Scientist: Our target is an HPt domain-containing protein from saccharomyceta: MAPTTTTKTKAVEDPPKETPPKKLSEMGEVIDKATFDQILEMDDDEDMDFSKGIVYGFFDQAETTFEKMDKALEDKDLDELSSLGHFLKGSSATLGLKKVKDHCEKIQHYGAGKDETGTVDEPDEEKSLKHIKETLVEVKKDYKEVEKFLRSYYGETKSPEVTSPSSK

The starting binder is an antibody Fv, numbered sequentially along each chain: VH: QITLKESGPTLVKPTQTLTLTCTVSGFSLTSDFVNWIRQPPGKALEWLGVIFWDELTTYNAAFMSRLTITKDNSKNQVVLTMNNMDPVDTATYYCARLKRTRDSARTDYWGQGTLVTVSS VL: DIQMTQSPSSLSASVGDRVTITCKASQDIRKHLAWYQQKPGKAPKLLIYDASTRFTGVPDRFSGSGYGTDFTFTISSLQPEDIATYFCQQYKVPTLTFGQGTKLEIK

Structure prediction before any mutation:
Amino acid sequence: MAPTTTTKTKAVEDPPKETPPKKLSEMGEVIDKATFDQILEMDDDEDMDFSKGIVYGFFDQAETTFEKMDKALEDKDLDELSSLGHFLKGSSATLGLKKVKDHCEKIQHYGAGKDETGTVDEPDEEKSLKHIKETLVEVKKDYKEVEKFLRSYYGETKSPEVTSPSSK
Amino acid sequence: QITLKESGPTLVKPTQTLTLTCTVSGFSLTSDFVNWIRQPPGKALEWLGVIFWDELTTYNAAFMSRLTITKDNSKNQVVLTMNNMDPVDTATYYCARLKRTRDSARTDYWGQGTLVTVSS
Amino acid sequence: DIQMTQSPSSLSASVGDRVTITCKASQDIRKHLAWYQQKPGKAPKLLIYDASTRFTGVPDRFSGSGYGTDFTFTISSLQPEDIATYFCQQYKVPTLTFGQGTKLEIK
């Protein structure tokens, strides 16, 4: 038990309501609450519009990046895949998205001709492409879980049964 | 003393890529943020985007397809890259600190600005 | 995007006059409103933040008020060195947005 940063310095007196921190703690293996709280600290006392803008902007960037990764995988462009993995690793790390960050780091390493740890050379490019393909499936799955949670956290209301994304 | 200074080319041809570097002093890029703003001659300020902490960025939607902001904390540098420049992109480009505070993020200190002219 | 509309677009006044500039936000931004002064050829300088708080070193003649959507910036006694363009800016929601500016001249 390491209550490292719950510091008394925050001394928050806001009226208690259904608070987002409980939901974040329920997702503790996928979202690092201490890291994400730094984003939330920039919000006004009465709403979360600033942090929502940051997070929803990340969703757009992540989806574009996944599309670019699919294209780069089709083109067998390992350098591009490494660059895209590095980009998404950084942004997801800043939001505290643990599993997304970890998978993007593996993609970065495989694209750089390394094993998943980044410490051992892998000269077989087809093996690297295969690992990236497998890892991309996993990161998209973990990303969808986090996206759904965060959209709910920011108050996208649950419709009666159907909330199909409007993508076509 | 908090300072920001923009550097890079002052003349760019249409379709080329602009790269500007902001060098900061007096604060840490791990504590506060840097945003980029531009001002076409005689016109209003236009916010371009911000980089938060490591590589989390937020861009003005009007520029998002052409704009990349990156940084190197060890060099105290933030870099703006804007692709496919057009004469309408002629403006003075500023980097400015977006100060992180509780309940707020406000732009307090600005660089002197650098005029970038886009012309054939 | 939250649109910021300033009035007037230009203003001419005499030294010693009280000057008032208004800024209207298209949505509720609470207190998250800043005022900047920009002199010709120079970068903007922050004068007021959180609608009414003076930034470090800003003279007492500069003040701001407002909450929500309607904001006012005041120079209580205009000085010759106050010739500038003044901008409001909201920072409640990214994209951050600026008013179009008010150019202040001395008669």

How does it sit?

Colleague: All structures and outcomes here are computed predictions about the interface, not measurements. Heavy-chain F33, F52, W53 and L56 cover a largely hydrophobic helical surface that includes target M42, F50, I54 and L95. Light-chain R30 and K92 pair with the target's acidic stretch from D44 to D49. We compare each variant with the best design so far, the parent.

Scientist: Heavy-chain R100 rests against target M42. Before I order R100I, is it predicted to hurt binding?

Colleague: No, it's essentially neutral, so the parent stays. Isoleucine touches target M42 and F50, apparently an even trade for arginine here.

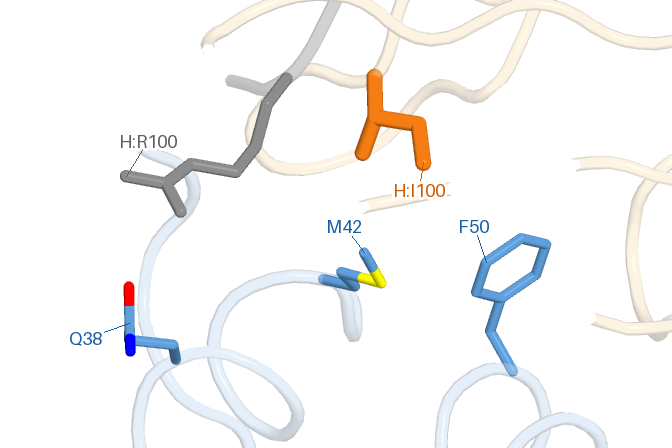
Heavy-chain R100I near target Q38, M42 and F50, with the old side chain gray, the new one orange and target residues blue. In every panel, a dashed line is a polar contact in that particular model; only those that persist from model to model count as bonds in the text.

Scientist: Heavy-chain E55 lies against target G90. Is predicted binding stronger or weaker with E55D?

Colleague: Neither; about equal. The shorter acid still reaches target G90, so the extra length seems unnecessary.

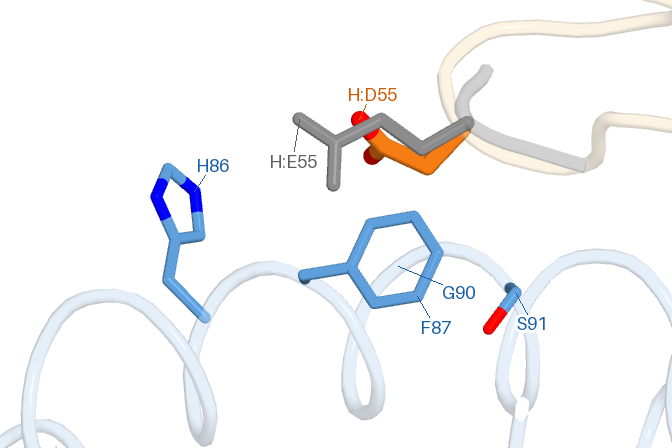
Heavy-chain E55D beside target H86, F87, G90 and S91.

Scientist: Heavy-chain F52 touches target M42, F50 and I54, while heavy-chain E55 meets target G90. What does F52R+E55S do to predicted affinity?

Colleague: Lowers it. The binder shifts, arginine keeps only target M42, and serine makes no lasting contact. A charge probably suits this hydrophobic patch poorly, though the replacements can't be separated.

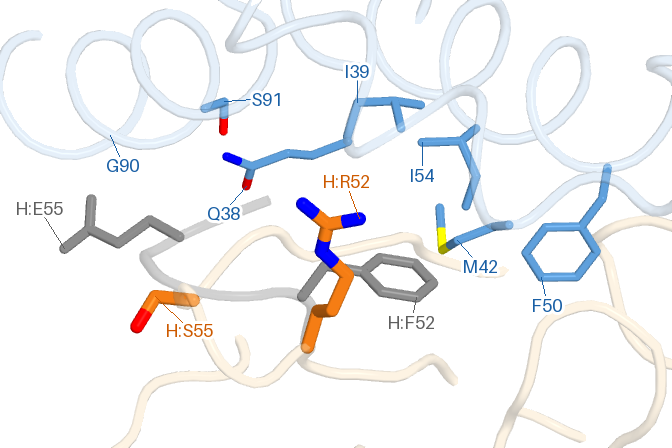
Heavy-chain F52R+E55S with target M42, F50, I54 and G90.

Scientist: Heavy-chain L98 has no consistent target contact. If we swap in L98F, does the modelled binder hold on any differently?

Colleague: Yes, it is predicted to hold better, and becomes the parent. The ring reaches target F50. Heavy-chain R100 also gains target F50 and a hydrogen bond to the target's M42 backbone, while heavy-chain R102 forms a salt bridge with target D45. The larger side chain may fill a gap and settle its loop, CDR-H3.

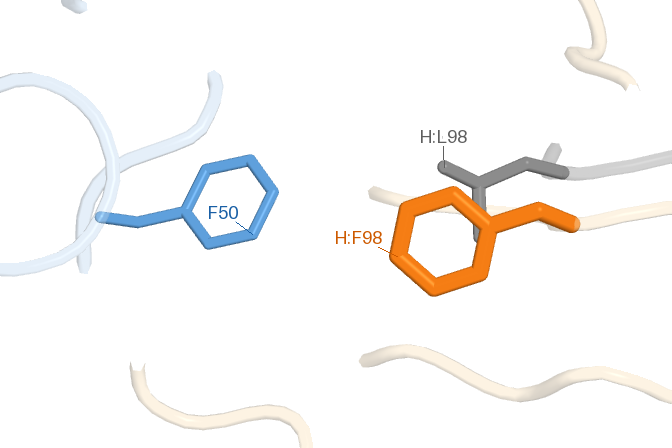
Heavy-chain L98F beside target F50.

Scientist: Heavy-chain R102 pairs with target D45 and hydrogen-bonds to the target's D43 backbone. True or false: relative to the parent, R102Y would favor binding.

Colleague: False; it is predicted to disfavor binding. Tyrosine touches and hydrogen-bonds to target D45, but loses the salt bridge and backbone bond. A bulky, neutral ring may fit this acidic loop poorly.

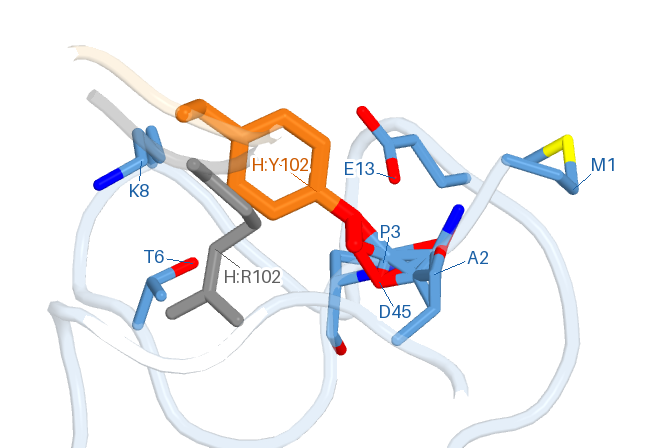
Heavy-chain R102Y, with the old binder laid onto the new pose, near target M1, K8, E13 and D45.

Scientist: Heavy-chain Y59 contacts target Q61, and light-chain Y91 grazes target F50. Before I order heavy-chain Y59R + light-chain Y91F, should I expect binding to suffer?

Colleague: No, the prediction is essentially neutral, and the parent stays. Arginine only brushes target Q61, and phenylalanine has no persistent contact. Neither tyrosine hydroxyl appears essential.

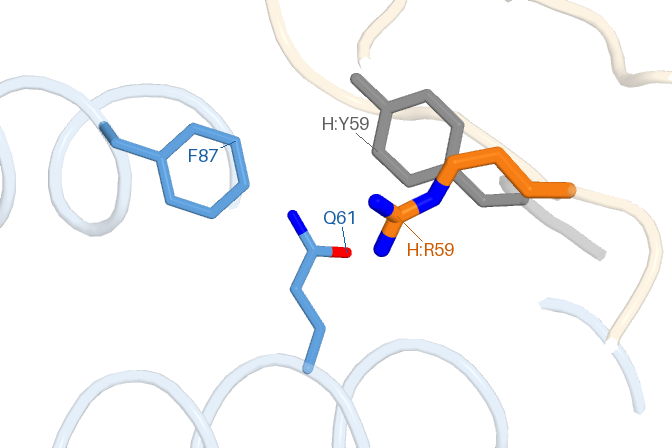
Heavy-chain Y59R near target Q61 and F87.

Scientist: Heavy-chain L56 nestles against target I54, T94 and L95; light-chain V93 touches target D49. Stronger or weaker for heavy-chain L56N + light-chain V93R?

Colleague: Far weaker, as predicted. Asparagine keeps only target T94, hydrogen-bonding to its backbone, and arginine pairs with target D49. Heavy-chain W53, E55 and Y59 also lose contacts. Lost hydrophobic packing may outweigh the polar gains, but either replacement could contribute.

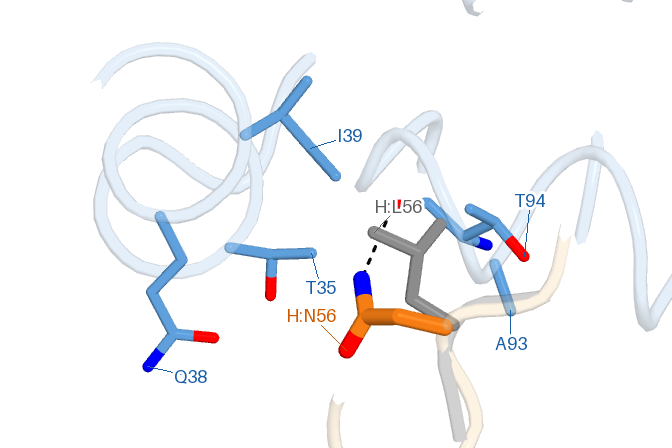
Heavy-chain L56N, with the old binder laid onto the new pose, near target Q38, I39 and T94.

Scientist: Heavy-chain R100 now touches target M42 and F50, bonds to that methionine's backbone and pairs with target D44. Tell me what R100L does to computed affinity.

Colleague: Lowers it. Leucine preserves the packing but cannot make the hydrogen bond or salt bridge. The starting arginine lacks those interactions, which may explain why isoleucine is tolerated there.

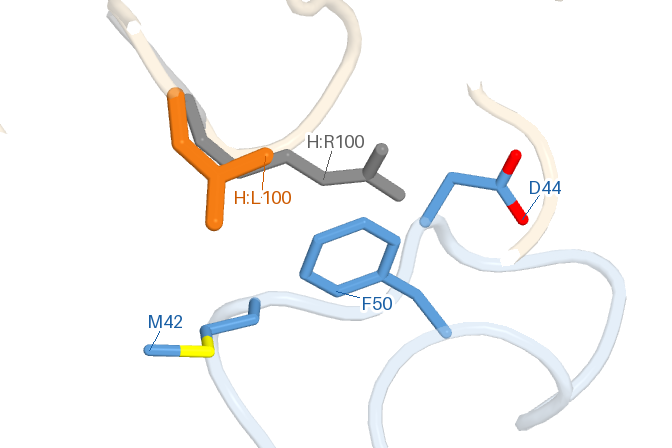
Heavy-chain R100L with target M42, D44 and F50.

Scientist: Light-chain R30 forms salt bridges with target D44, E46 and D47, and heavy-chain E55 meets target G90. Does heavy-chain E55D + light-chain R30K change the predicted hold?

Colleague: Not really, so neither is kept. Aspartate retains target G90 and lysine makes the same salt bridges, suggesting that either positive side chain serves.

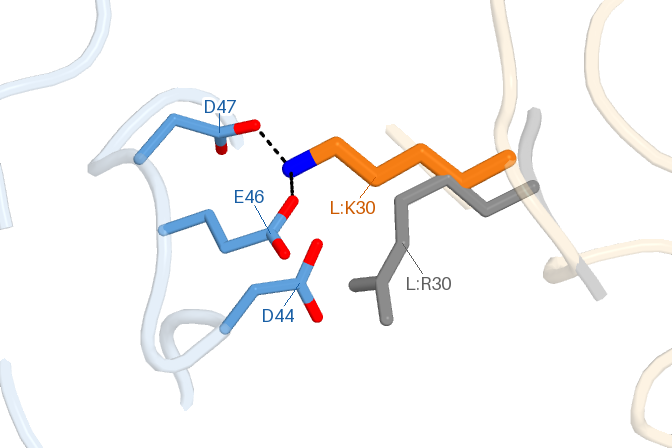
Light-chain R30K facing target D44, E46 and D47.

Scientist: Heavy-chain F52 sits against target M42, F50 and I54. True or false: F52Y would improve on the parent's binding.

Colleague: False; predicted binding is about the same. Tyrosine keeps only target I54, and light-chain R30 loses its bridge to target D44, while heavy-chain T57 regains a backbone hydrogen bond with target Q61. The contacts don't clearly explain the tie, and phenylalanine stays.

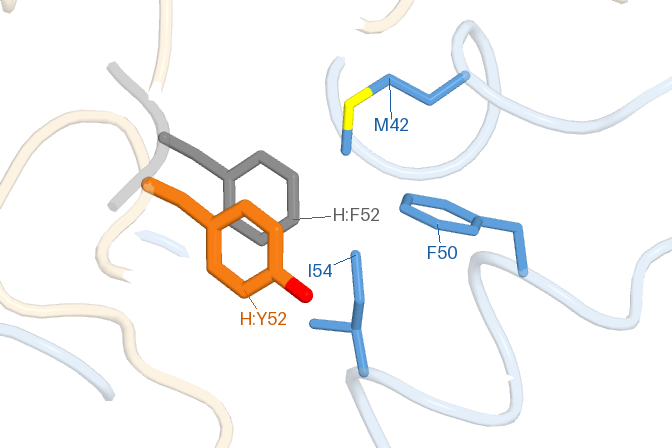
Heavy-chain F52Y beside target M42, F50 and I54.

Scientist: Heavy-chain L56 contacts target I54, T94 and L95, and heavy-chain R102 engages target D43 and D45. Before L56F+R102K goes on the order sheet, does it hurt?

Colleague: Yes, predicted binding suffers. Phenylalanine adds target S91, but heavy-chain W53 loses target T94 and heavy-chain E55 loses target G90. Lysine keeps the salt bridge without the backbone bond. Crowding by the ring, the missing bond or both could be responsible.

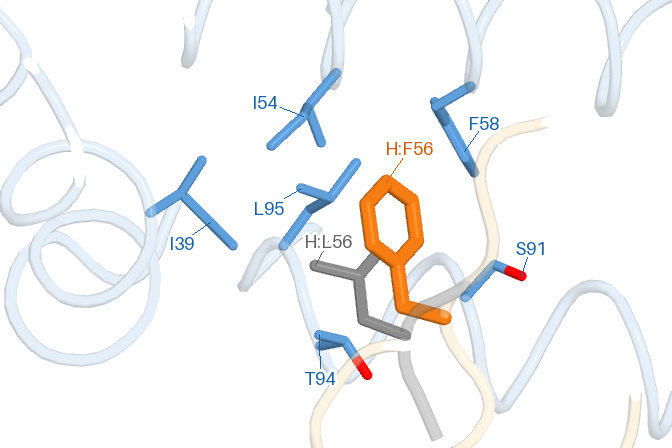
Heavy-chain L56F among target I54, S91, T94 and L95.

Scientist: Take heavy-chain L56W alone, replacing that same leucine against target I54, T94 and L95. Stronger or weaker?

Colleague: Far weaker in the prediction. Tryptophan keeps those contacts, but heavy-chain W53, E55 and F98 lose target T94, G90 and F50, respectively. Its bulk probably pushes other binder residues off the surface.

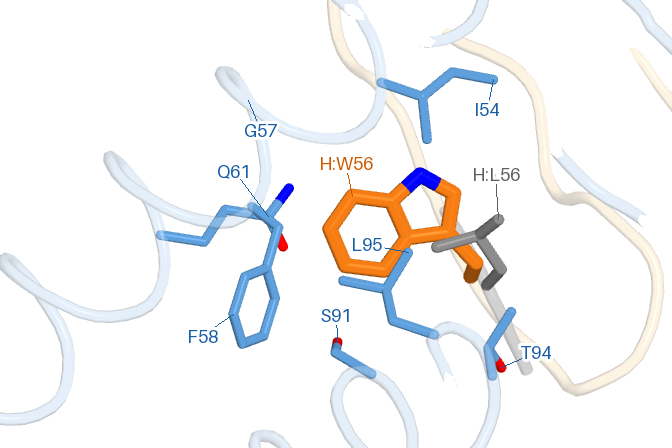
Heavy-chain L56W among target I54, F58, T94 and L95.

Scientist: Heavy-chain E55 touches target G90, and light-chain Y91 skims target F50. What does heavy-chain E55D + light-chain Y91L do to expected affinity?

Colleague: Raises it, making this the parent. Both new residues contact the target much as before. Heavy-chain T57 regains its backbone bond with target Q61 and heavy-chain R102 reaches target E41, although light-chain R30 loses its bridge to target D44. The earlier ties involving heavy-chain E55D hint at an indirect benefit from the leucine, but no variant isolates it.

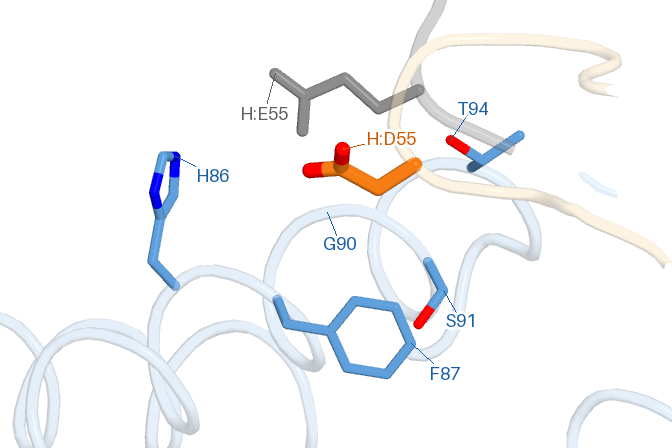
Heavy-chain E55D near target F87, G90, S91 and T94.

Scientist: Heavy-chain W53 covers target Q38, I39, M42 and T94; heavy-chain R102 engages target E41, D43 and D45. With W53F+R102N, does the binder hold on differently?

Colleague: Not really, by prediction, so the parent stays. Phenylalanine keeps all but target Q38, and asparagine hydrogen-bonds to target D45. The salt bridge goes, but heavy-chain D103 also loses its close approach to the like-charged target D44, which may compensate.

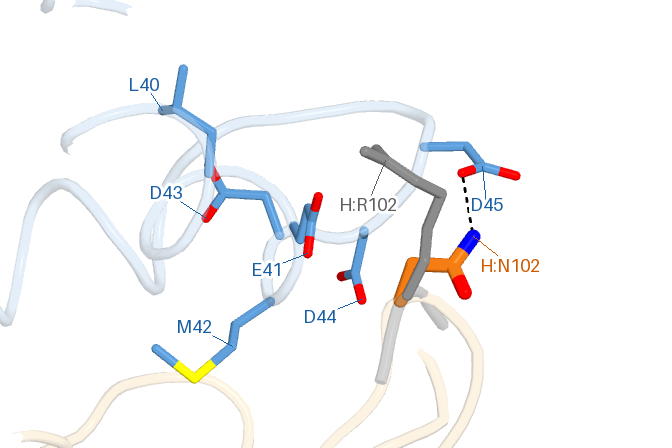
Heavy-chain R102N beside target E41, D43, D44 and D45.

Scientist: Heavy-chain R100 still engages target M42, D44 and F50. True or false: relative to the parent, R100N would favor binding.

Colleague: False; it is expected to disfavor binding. Asparagine only touches target M42, and heavy-chain R102 and light-chain K92 lose contacts too. It probably lacks the reach and charge to link the hydrophobic patch with the acidic loop.

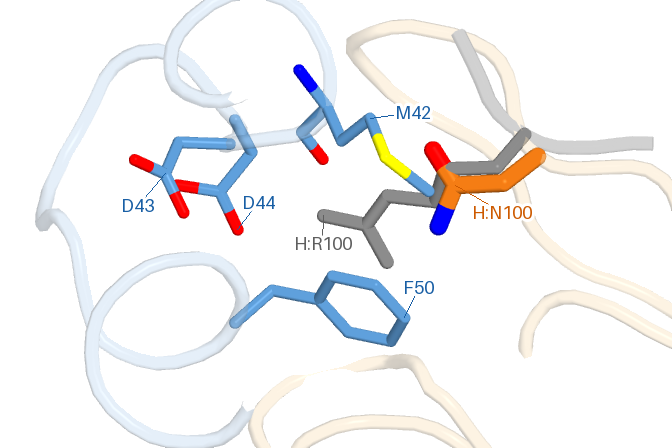
Heavy-chain R100N with target M42, D43, D44 and F50.

Scientist: Heavy-chain T58 brushes target I54, while light-chain K92 pairs with target D44, D47 and D49. Before I order heavy-chain T58E + light-chain K92E, does it hurt?

Colleague: Yes, predicted binding suffers greatly. No reliable pose emerges, so new contacts can't be assigned. Repulsion between light-chain E92 and the target's aspartates is plausible, though the heavy-chain replacement may contribute.

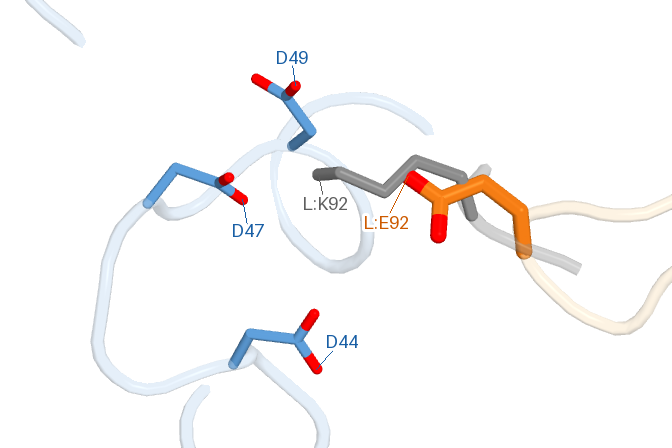
Light-chain K92E with target D44, D47 and D49.

Scientist: Heavy-chain F33 leans on target M42, and heavy-chain L56 on target I54, T94 and L95. Pick the word for F33L+L56W's predicted binding: stronger or weaker?

Colleague: Weaker, by a wide margin. The new leucine loses target M42. Tryptophan adds target F58 and S91, but heavy-chain W53 loses target I39 and T94, and heavy-chain D55 loses target G90. This resembles the apparent crowding from tryptophan alone, leaving the cost of heavy-chain F33L uncertain.

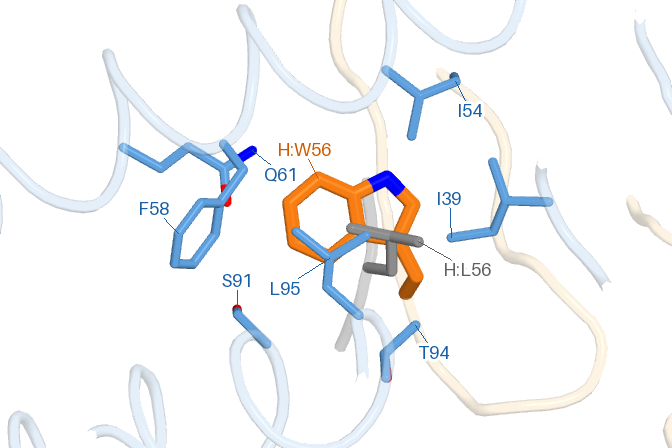
Heavy-chain L56W among target I54, F58, S91, T94 and L95.

Scientist: Which design ranks best overall?

Colleague: The one carrying heavy-chain E55D+L98F and light-chain Y91L. It is predicted to bind far better than the start, with a confidently modelled interface: VH: QITLKESGPTLVKPTQTLTLTCTVSGFSLTSDFVNWIRQPPGKALEWLGVIFWDDLTTYNAAFMSRLTITKDNSKNQVVLTMNNMDPVDTATYYCARFKRTRDSARTDYWGQGTLVTVSS VL: DIQMTQSPSSLSASVGDRVTITCKASQDIRKHLAWYQQKPGKAPKLLIYDASTRFTGVPDRFSGSGYGTDFTFTISSLQPEDIATYFCQQLKVPTLTFGQGTKLEIK

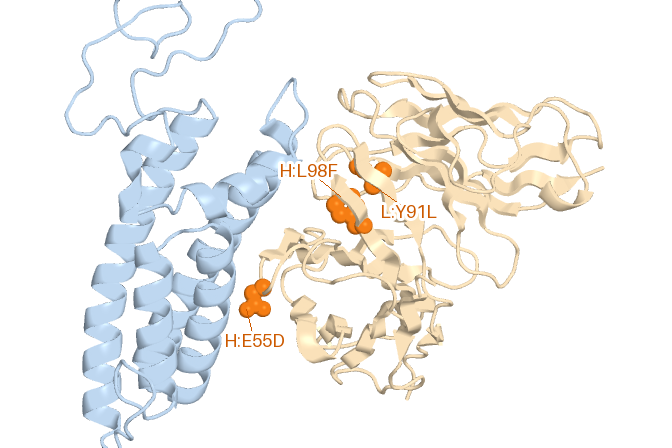
The whole final complex, with the target pale blue, the binder pale orange and side chains that differ from the start as orange spheres.

Scientist: What does this target want from a binder?

Colleague: The predictions favor well-fitted hydrophobic side chains on its helices and positive charge along its acidic stretch. Over target I39, M42, F50 and I54, that means aromatic rings at heavy-chain 33, 52, 53 and 98, with the clearest evidence for phenylalanine at 98. At heavy-chain 56, facing target I54, T94 and L95, they favor leucine: every variant with an aromatic or polar replacement there fares worse.

For target D44 through D49, they favor arginine at heavy-chain 100, lysine at light-chain 92 and either at light-chain 30. Arginine also suits heavy-chain 102, though asparagine is tolerated alongside heavy-chain W53F. Heavy-chain D55 and light-chain L91 are favored as a pair.

The predictions argue against tyrosine at heavy-chain 102, and against short, neutral residues at heavy-chain 100 once heavy-chain F98 is present. Less directly, from paired replacements, they warn against a charge at heavy-chain 52 or an acid at light-chain 92.